A phenylalanine on one strand of SpoVG, a putative bacterial septation protein, is the most distinctive residue of the site considered here, offering a broad aromatic face on a surface rich in polar and charged side chains. The binder is a nanobody of 120 residues, numbered sequentially along its chain. All poses and binding outcomes come from structure prediction, and none is measured.

Target sequence: MKVTDVRIRKVTDEGKMKAIVSVTFDDEFVVHDIKIIEGQNGLFIAMPSRKMADGEFRDIAHPINSETRSRIQEAIFKEYEKSISEE

Starting nanobody: ELQLVESGGGLVQAGGSLTVSCAASGRVIHIAAEGWSRQAPGKERELVAGIFREGSTYYADTVKGRFTISRDNAKNTLYLQMNSLKPEDTAMYYCAAVVLRGGLEFYEYWGQGTQVTVSG

Predicted complex (target, then binder):
């Protein structure tokens, strides 16, 4: 499963959430609402989630292994760095 | 509010092993990611290992193959198994948790740290 497109919508506030991201896989499937978060130790991504009836949030889409998460994250951060540099 | 307490640090000889633990208590809510960072005297804090809600892991290159992060959800406890320890691993080890609710609410919680000293 390959990342074939990344679309970034930057958030214009000074908070920890820096962007909302859509990722297309194999030119066939898209996941929306992935977030870029700035923590104390740098950037990471958070998967889209939904609030359930019990009040907890659960991911509605997520990688199932570390290699896949790293591949998605690297593709997102590459595109995010470009978007920051072009401003 | 989430509280994190590290334990299990101590003195160990080079080549030895040690497990540090991070118990979460209080308002244990939807944690998106957890991890271990370390800080040696005179150095900047570095992320050592992380684990995400779906179970994916991250390791710094300096510890890859030697350290293993894991989580016991029943005990709300995060572990870092450290093998083949080197004097360069000597540091204060901090656990941290990231809580993300509703996409806009971001909280980052840190423990007080546990000292790991590798002699020899």
């Amino acid at each position: 499963m390959k990342v074939t497109d990344v679309r970034i919508r930057k958030v214009t506030d000074e908070g920890k959430m820096k962007a909302i991201v859509s990722v297309t896989f194999d030119d066939e499937f898209v996941v929306h609402d992935i977030k870029i978060i700035e923590g104390q130790n740098g950037l990471f991504i958070a998967m889209p989630s939904r609030k359930m009836a019990d009040g907890e949030f659960r991911d509605i889409a997520h990688p199932i292994n570390s290699e896949t998460r790293s591949r998605i994250q690297e593709a997102i951060f590459k595109e995010y760095e470009k978007s920051i540099s072009e401003e | 509010e989430l509280q994190l307490v590290e334990s299990g640090g101590g003195l160990v000889q080079a080549g030895g092993s040690l497990t540090v633990s991070c118990a979460a208590s209080g308002r244990v809510i939807h944690i998106a990611a957890e991890g271990w960072s370390r800080q040696a005297p005179g150095k900047e804090r570095e992320l050592v290992a992380g684990i995400f809600r779906e179970g994916s892991t991250y390791y710094a290159d300096t510890v890859k193959g030697r350290f293993t992060i894991s989580r016991d959800n029943a005990k709300n406890t995060l572990y870092l198994q450290m093998n083949s320890l080197k004097p360069e691993d000597t540091a204060m080890y901090y656990c941290a948790a990231v809580v993300l609710r509703g996409g806009l609410e971001f909280y980052e919680y840190w423990g007080q740290g546990t000292q790991v000293t590798v002699s020899g």

The first design makes p.Phe52Asp in CDR2 of the starting nanobody, which has no reliable pose from which to read contacts. With this mutation, recognition of the target is predicted to deteriorate. The variant cannot be placed reliably either, so the cost of trading a ring for a charge has no clear structural explanation.

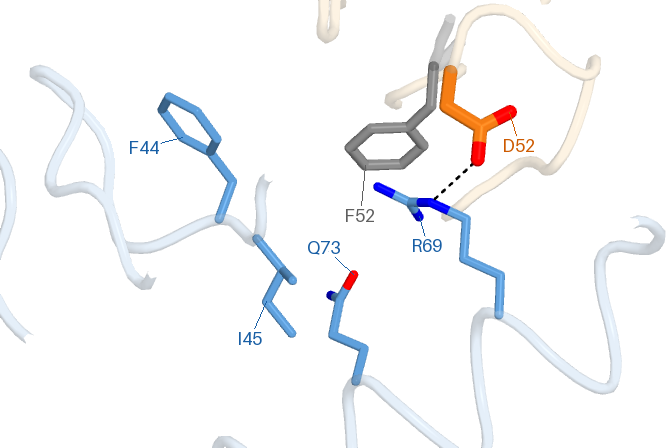
Binder mutation p.Phe52Asp, with the old side chain gray, the new one orange, and target Phe44, Ile45, Arg69 and Gln73 blue. Dashes in these pictures mark polar contacts in a single prediction; the text counts only contacts that most of the models share.

The second design pairs p.His30Trp in CDR1 with p.Glu54Tyr in CDR2, replacing residues whose partners are undefined. We would expect weaker binding than that of the current lead, still the starting sequence. The two larger aromatics yield no dependable pose, and their effects cannot be separated.

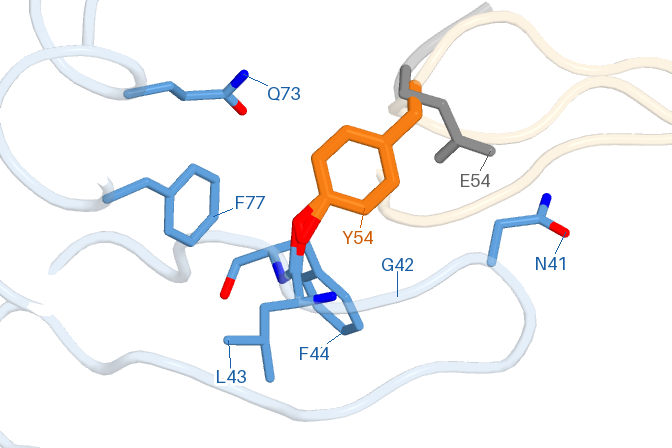
Mutation p.Glu54Tyr, with the old binder laid onto the new pose, near target Asn41, Phe44, Gln73 and Phe77.

Next, p.Glu54Leu and the CDR3 mutation p.Arg101Met replace two charged residues, also without assigned contacts, with hydrophobic ones. This variant is predicted to bind less tightly than the current lead. Its placement remains uncertain, leaving the loss unexplained.

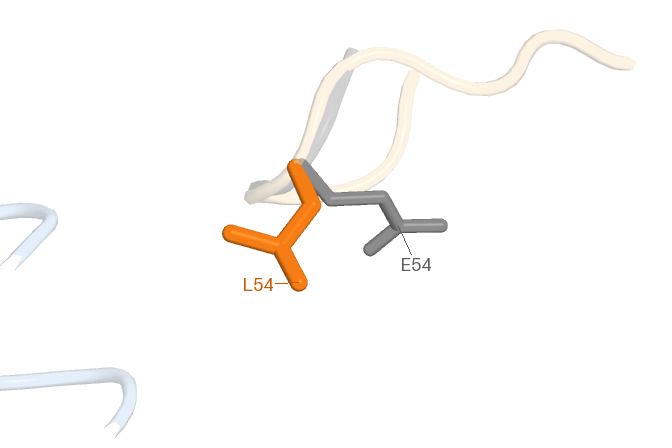
Mutation p.Glu54Leu, with the old binder laid onto the new pose and no target residue close enough to draw.

The fourth design combines p.Phe52Glu with p.Glu108Val in CDR3, on the same unresolved interface. If both go ahead, the current lead is expected to remain the better binder. No convincing pose emerges, although both acidic replacements of Phe52 accompany a decline, which may reflect a preference for the ring.

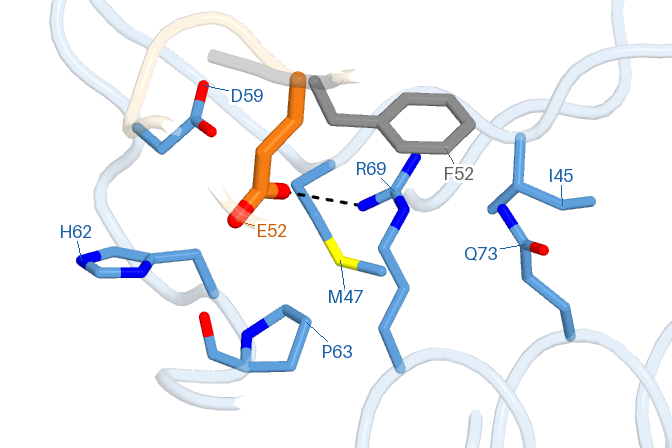
Mutation p.Phe52Glu near target Ile45, Met47, Asp59, His62 and Arg69.

In the fifth design, p.Thr57Ser removes a methyl group from CDR2 and p.Arg101Gln a charge from CDR3, neither with known partners. The predicted effect on affinity is detrimental. The complex is again too uncertain to show why.

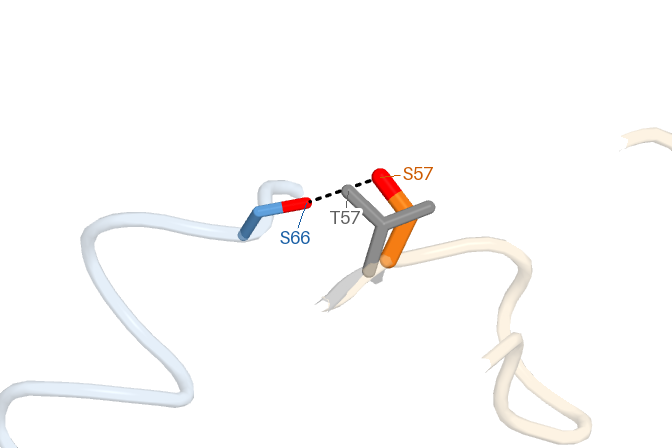
Mutation p.Thr57Ser beside target Ser66.

The mutation p.Leu100Gln puts an amide in place of a CDR3 leucine whose contacts are likewise undefined. Should it be made, recognition is predicted to improve. The nanobody now adopts a credible pose, in which Gln100 hydrogen bonds to target Ser49 and rests against Phe57. Glutamine probably suits this spot because it can lie along a ring while satisfying a nearby hydroxyl, which leucine cannot. This design becomes the current lead.

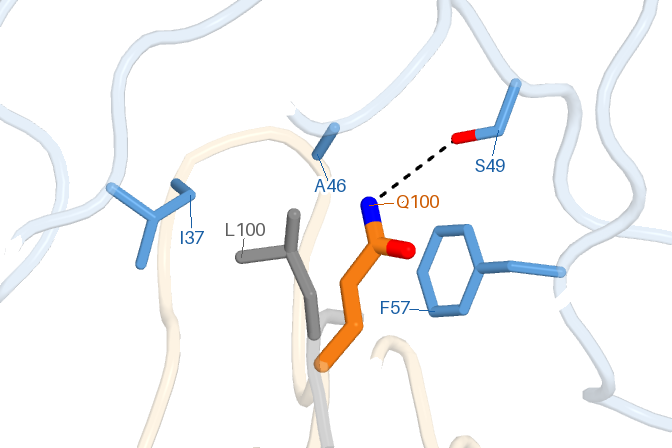
Mutation p.Leu100Gln among target Ile37, Ala46, Ser49 and Phe57.

On that background, p.Arg53Leu replaces a CDR2 residue salt-bridged to target Asp59, and p.Val98Trp enlarges a CDR3 residue lying against target Phe44. We would expect far weaker binding than the current lead's. The pose is no longer well defined. Loss of the ion pair, crowding by tryptophan, or both could be responsible.

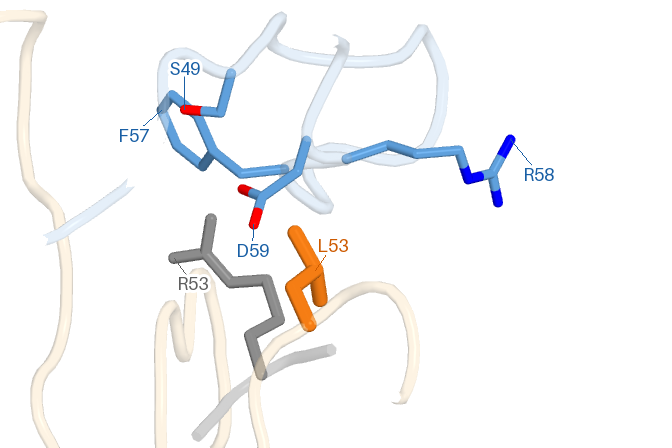
Mutation p.Arg53Leu near target Ser49, Phe57, Arg58 and Asp59.

The eighth design, p.Ser56Gln, lengthens a CDR2 serine that touches target Ser66 and Arg69 and hydrogen bonds to the latter. The variant is predicted to bind less tightly than the current lead. Its contacts cannot be assigned, but the longer side chain plausibly fits poorly where serine approaches the target helix so closely.

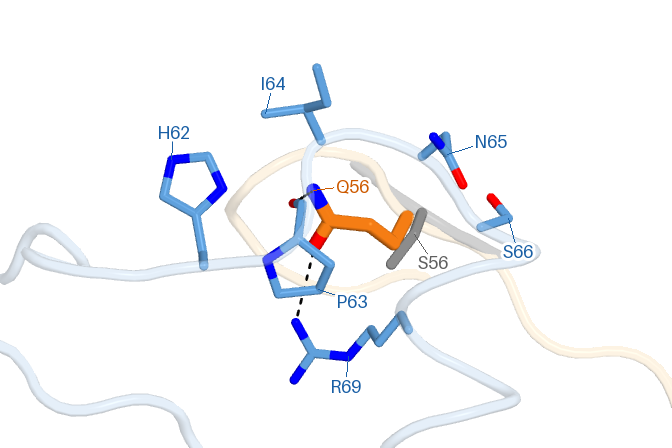
Mutation p.Ser56Gln near target His62, Pro63, Asn65, Ser66 and Arg69.

With p.His30Gly, CDR1 gives up a side chain that lies along target Gly55, Glu56 and Phe57 and hydrogen bonds to Glu56 and the Gly55 backbone. If this goes ahead, the current lead is predicted to be outperformed by a wide margin. Gly30 keeps only its main-chain hydrogen bond to target Glu56. However, binder Ile29 now meets target Gly55 and Glu56, and binder Arg53 reaches target Phe57, while binder Phe106 leaves target Lys16. Less bulk or greater backbone freedom may let the neighbouring residues settle. The new lead carries Gly30 and Gln100.

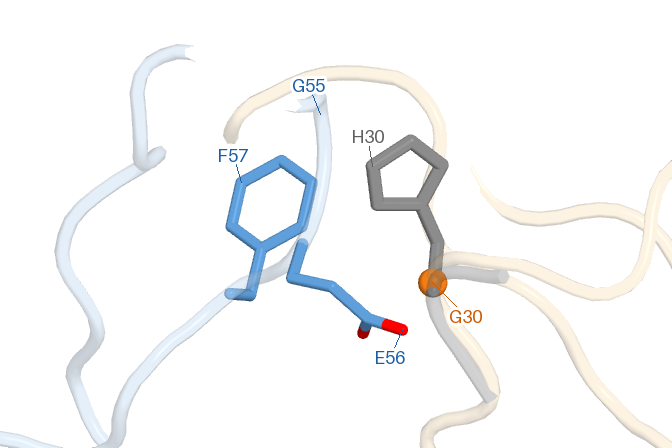
Mutation p.His30Gly beside target Gly55, Glu56 and Phe57.

The tenth design, p.Glu54Gln, neutralises a glutamate that touches target His62 and Pro63 and forms a salt bridge with Arg69, while lying near the like charge of Asp59. The computed effect on affinity is strongly detrimental. Gln54 retains only the His62 contact. Because the shape hardly changes, the ion pair seems to be worth more than any relief from repulsion.

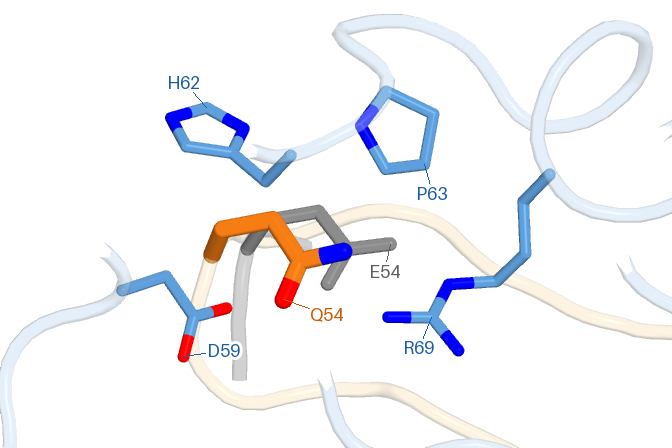
Mutation p.Glu54Gln among target Asp59, His62, Pro63 and Arg69.

The mutation p.Glu54Phe presents a hydrophobic ring to the same partners. Should it be made, recognition is expected to deteriorate sharply. Phe54 lies against target Asp59 and His62 without engaging Pro63 or Arg69, and binder Phe106 loses target Met17. Aromatic packing apparently cannot substitute for the carboxylate.

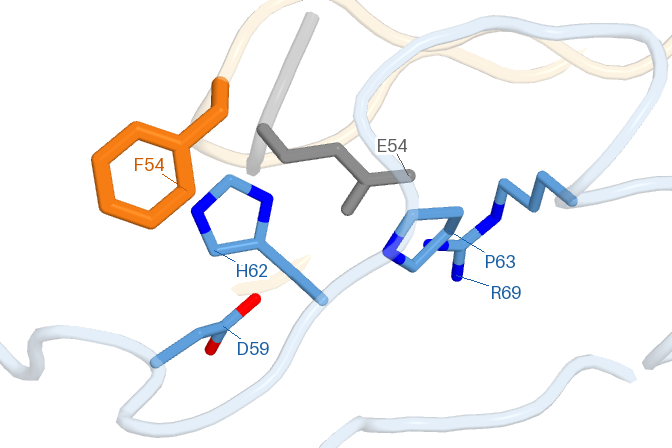
Mutation p.Glu54Phe with target Asp59, His62, Pro63 and Arg69.

The twelfth design joins p.Arg101Trp and p.Phe106Tyr in CDR3. Arg101 hydrogen bonds through its backbone to target Lys51, while Phe106 sits against target Met17, Lys35, Ile37 and Ala46. We would expect weaker binding than the current lead's. Trp101 only grazes target Phe57, the Lys51 bond is gone, and Tyr106 loses Lys35. A shifted loop or a poorly accommodated hydroxyl could each account for the decline.

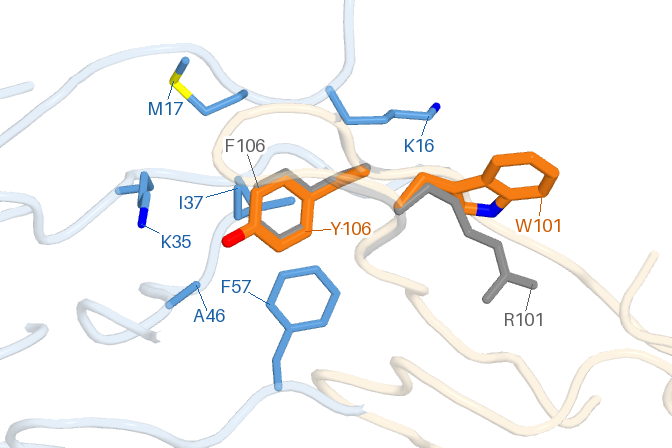
Mutations p.Phe106Tyr and p.Arg101Trp near target Met17, Lys35, Ile37, Ala46 and Phe57.

Next, p.Ile29Val shortens a CDR1 residue touching target Asp54, Gly55 and Glu56, and p.Glu54Leu replaces the binder's partner for target Arg69. The variant is predicted to bind much less tightly than the current lead. No trustworthy pose remains. This agrees with the other replacements of binder Glu54, although the valine may also contribute.

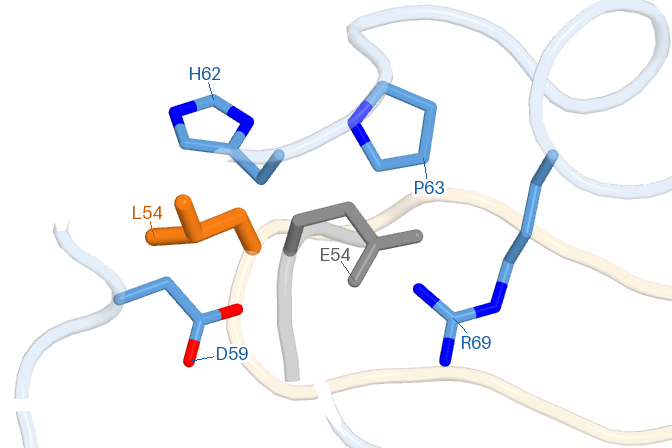
Mutation p.Glu54Leu near target Asp59, His62, Pro63 and Arg69.

The mutation p.Gly103Asp adds an acid where CDR3 only brushes target Lys35 and Phe57. If it goes ahead, the current lead is expected to be roughly matched as a binder. Asp103 forms a salt bridge with Lys35, whose benefit may be offset by desolvation or by the loss of glycine's flexibility. The mutation is not carried forward.

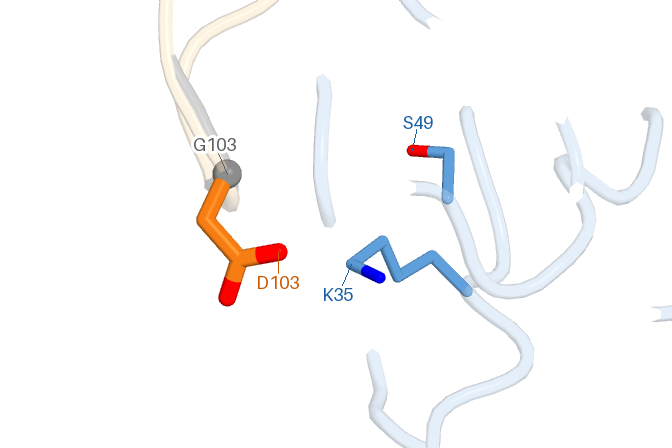
Mutation p.Gly103Asp beside target Lys35 and Ser49.

The fifteenth design, p.Val98Tyr, enlarges the valine resting on target Phe44. No appreciable effect on affinity is expected. Tyr98 keeps that contact and adds target Gly39, suggesting that there is room for a ring but little to gain from one. The current lead retains valine.

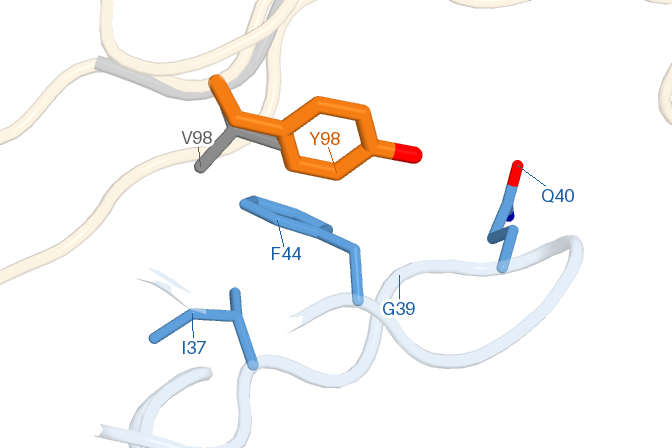
Mutation p.Val98Tyr among target Ile37, Gly39, Gln40 and Phe44.

The sixteenth design combines p.Ala32Val in CDR1 with p.Tyr58Glu in CDR2, where neither original residue touches the target consistently. With both made, recognition is predicted to improve. Val32 meets target Ala46, whereas Glu58 only skims target Gln73. Elsewhere, binder Phe106 regains target Lys16 and binder Trp110 loses target Asn41. Valine may fill a small hydrophobic gap, but neither mutation is tested alone, so neither can take the credit. Both are kept.

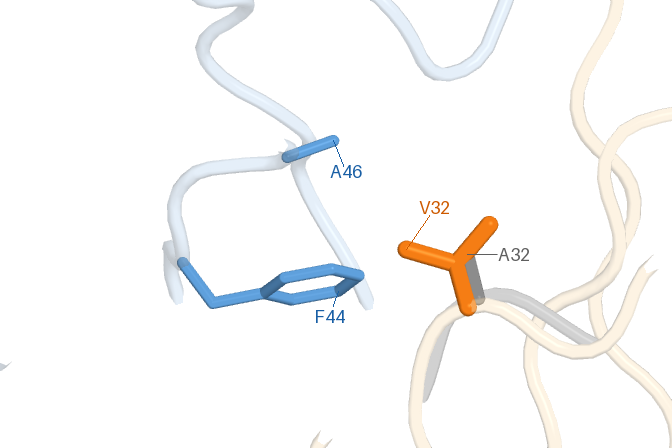
Mutation p.Ala32Val beside target Phe44 and Ala46.

The best design of the series therefore carries p.His30Gly, p.Ala32Val, p.Tyr58Glu and p.Leu100Gln. Its interface is confidently modelled, and its predicted binding is far better than that of the starting nanobody.

Final sequence: ELQLVESGGGLVQAGGSLTVSCAASGRVIGIVAEGWSRQAPGKERELVAGIFREGSTEYADTVKGRFTISRDNAKNTLYLQMNSLKPEDTAMYYCAAVVQRGGLEFYEYWGQGTQVTVSG

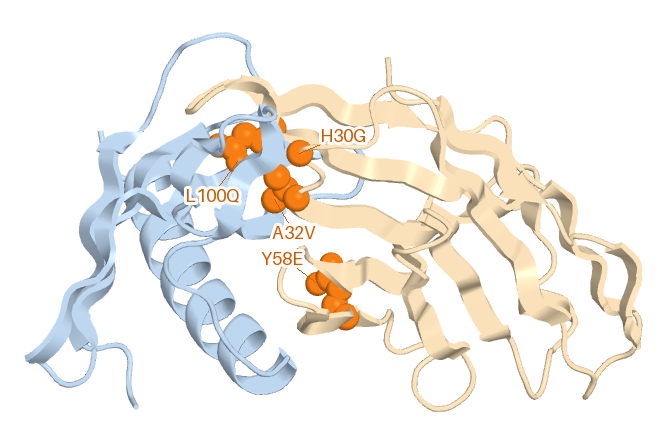
The whole final complex, with the target pale blue, the binder pale orange and the side chains that differ from the start as orange spheres.

Against this site, the predictions favour a binder that combines complementary charges with closely fitted packing. The best-supported requirement is glutamate at binder position 54, facing target Arg69. Further salt bridges link binder Arg53 to target Asp59 and binder Glu108 to target Lys16. The binder's nonpolar Ala33, Phe52 and Val98 gather around target Phe44, with Val32 on nearby Ala46, while its Leu104 and Phe106 cover target Met17. Along the target stretch from Ser49 to Phe57, the models prefer glutamine at binder position 100, which can both pack and hydrogen bond, and glycine at 30 beside the hydrophobic Ile29.

The same predictions argue against neutral replacements of binder Glu54, acids at 52, a bulky ring at 30 and a longer side chain at 56. They give no reason to add an acid at 103 or a ring at 98, where extra contacts leave the expected affinity essentially unchanged.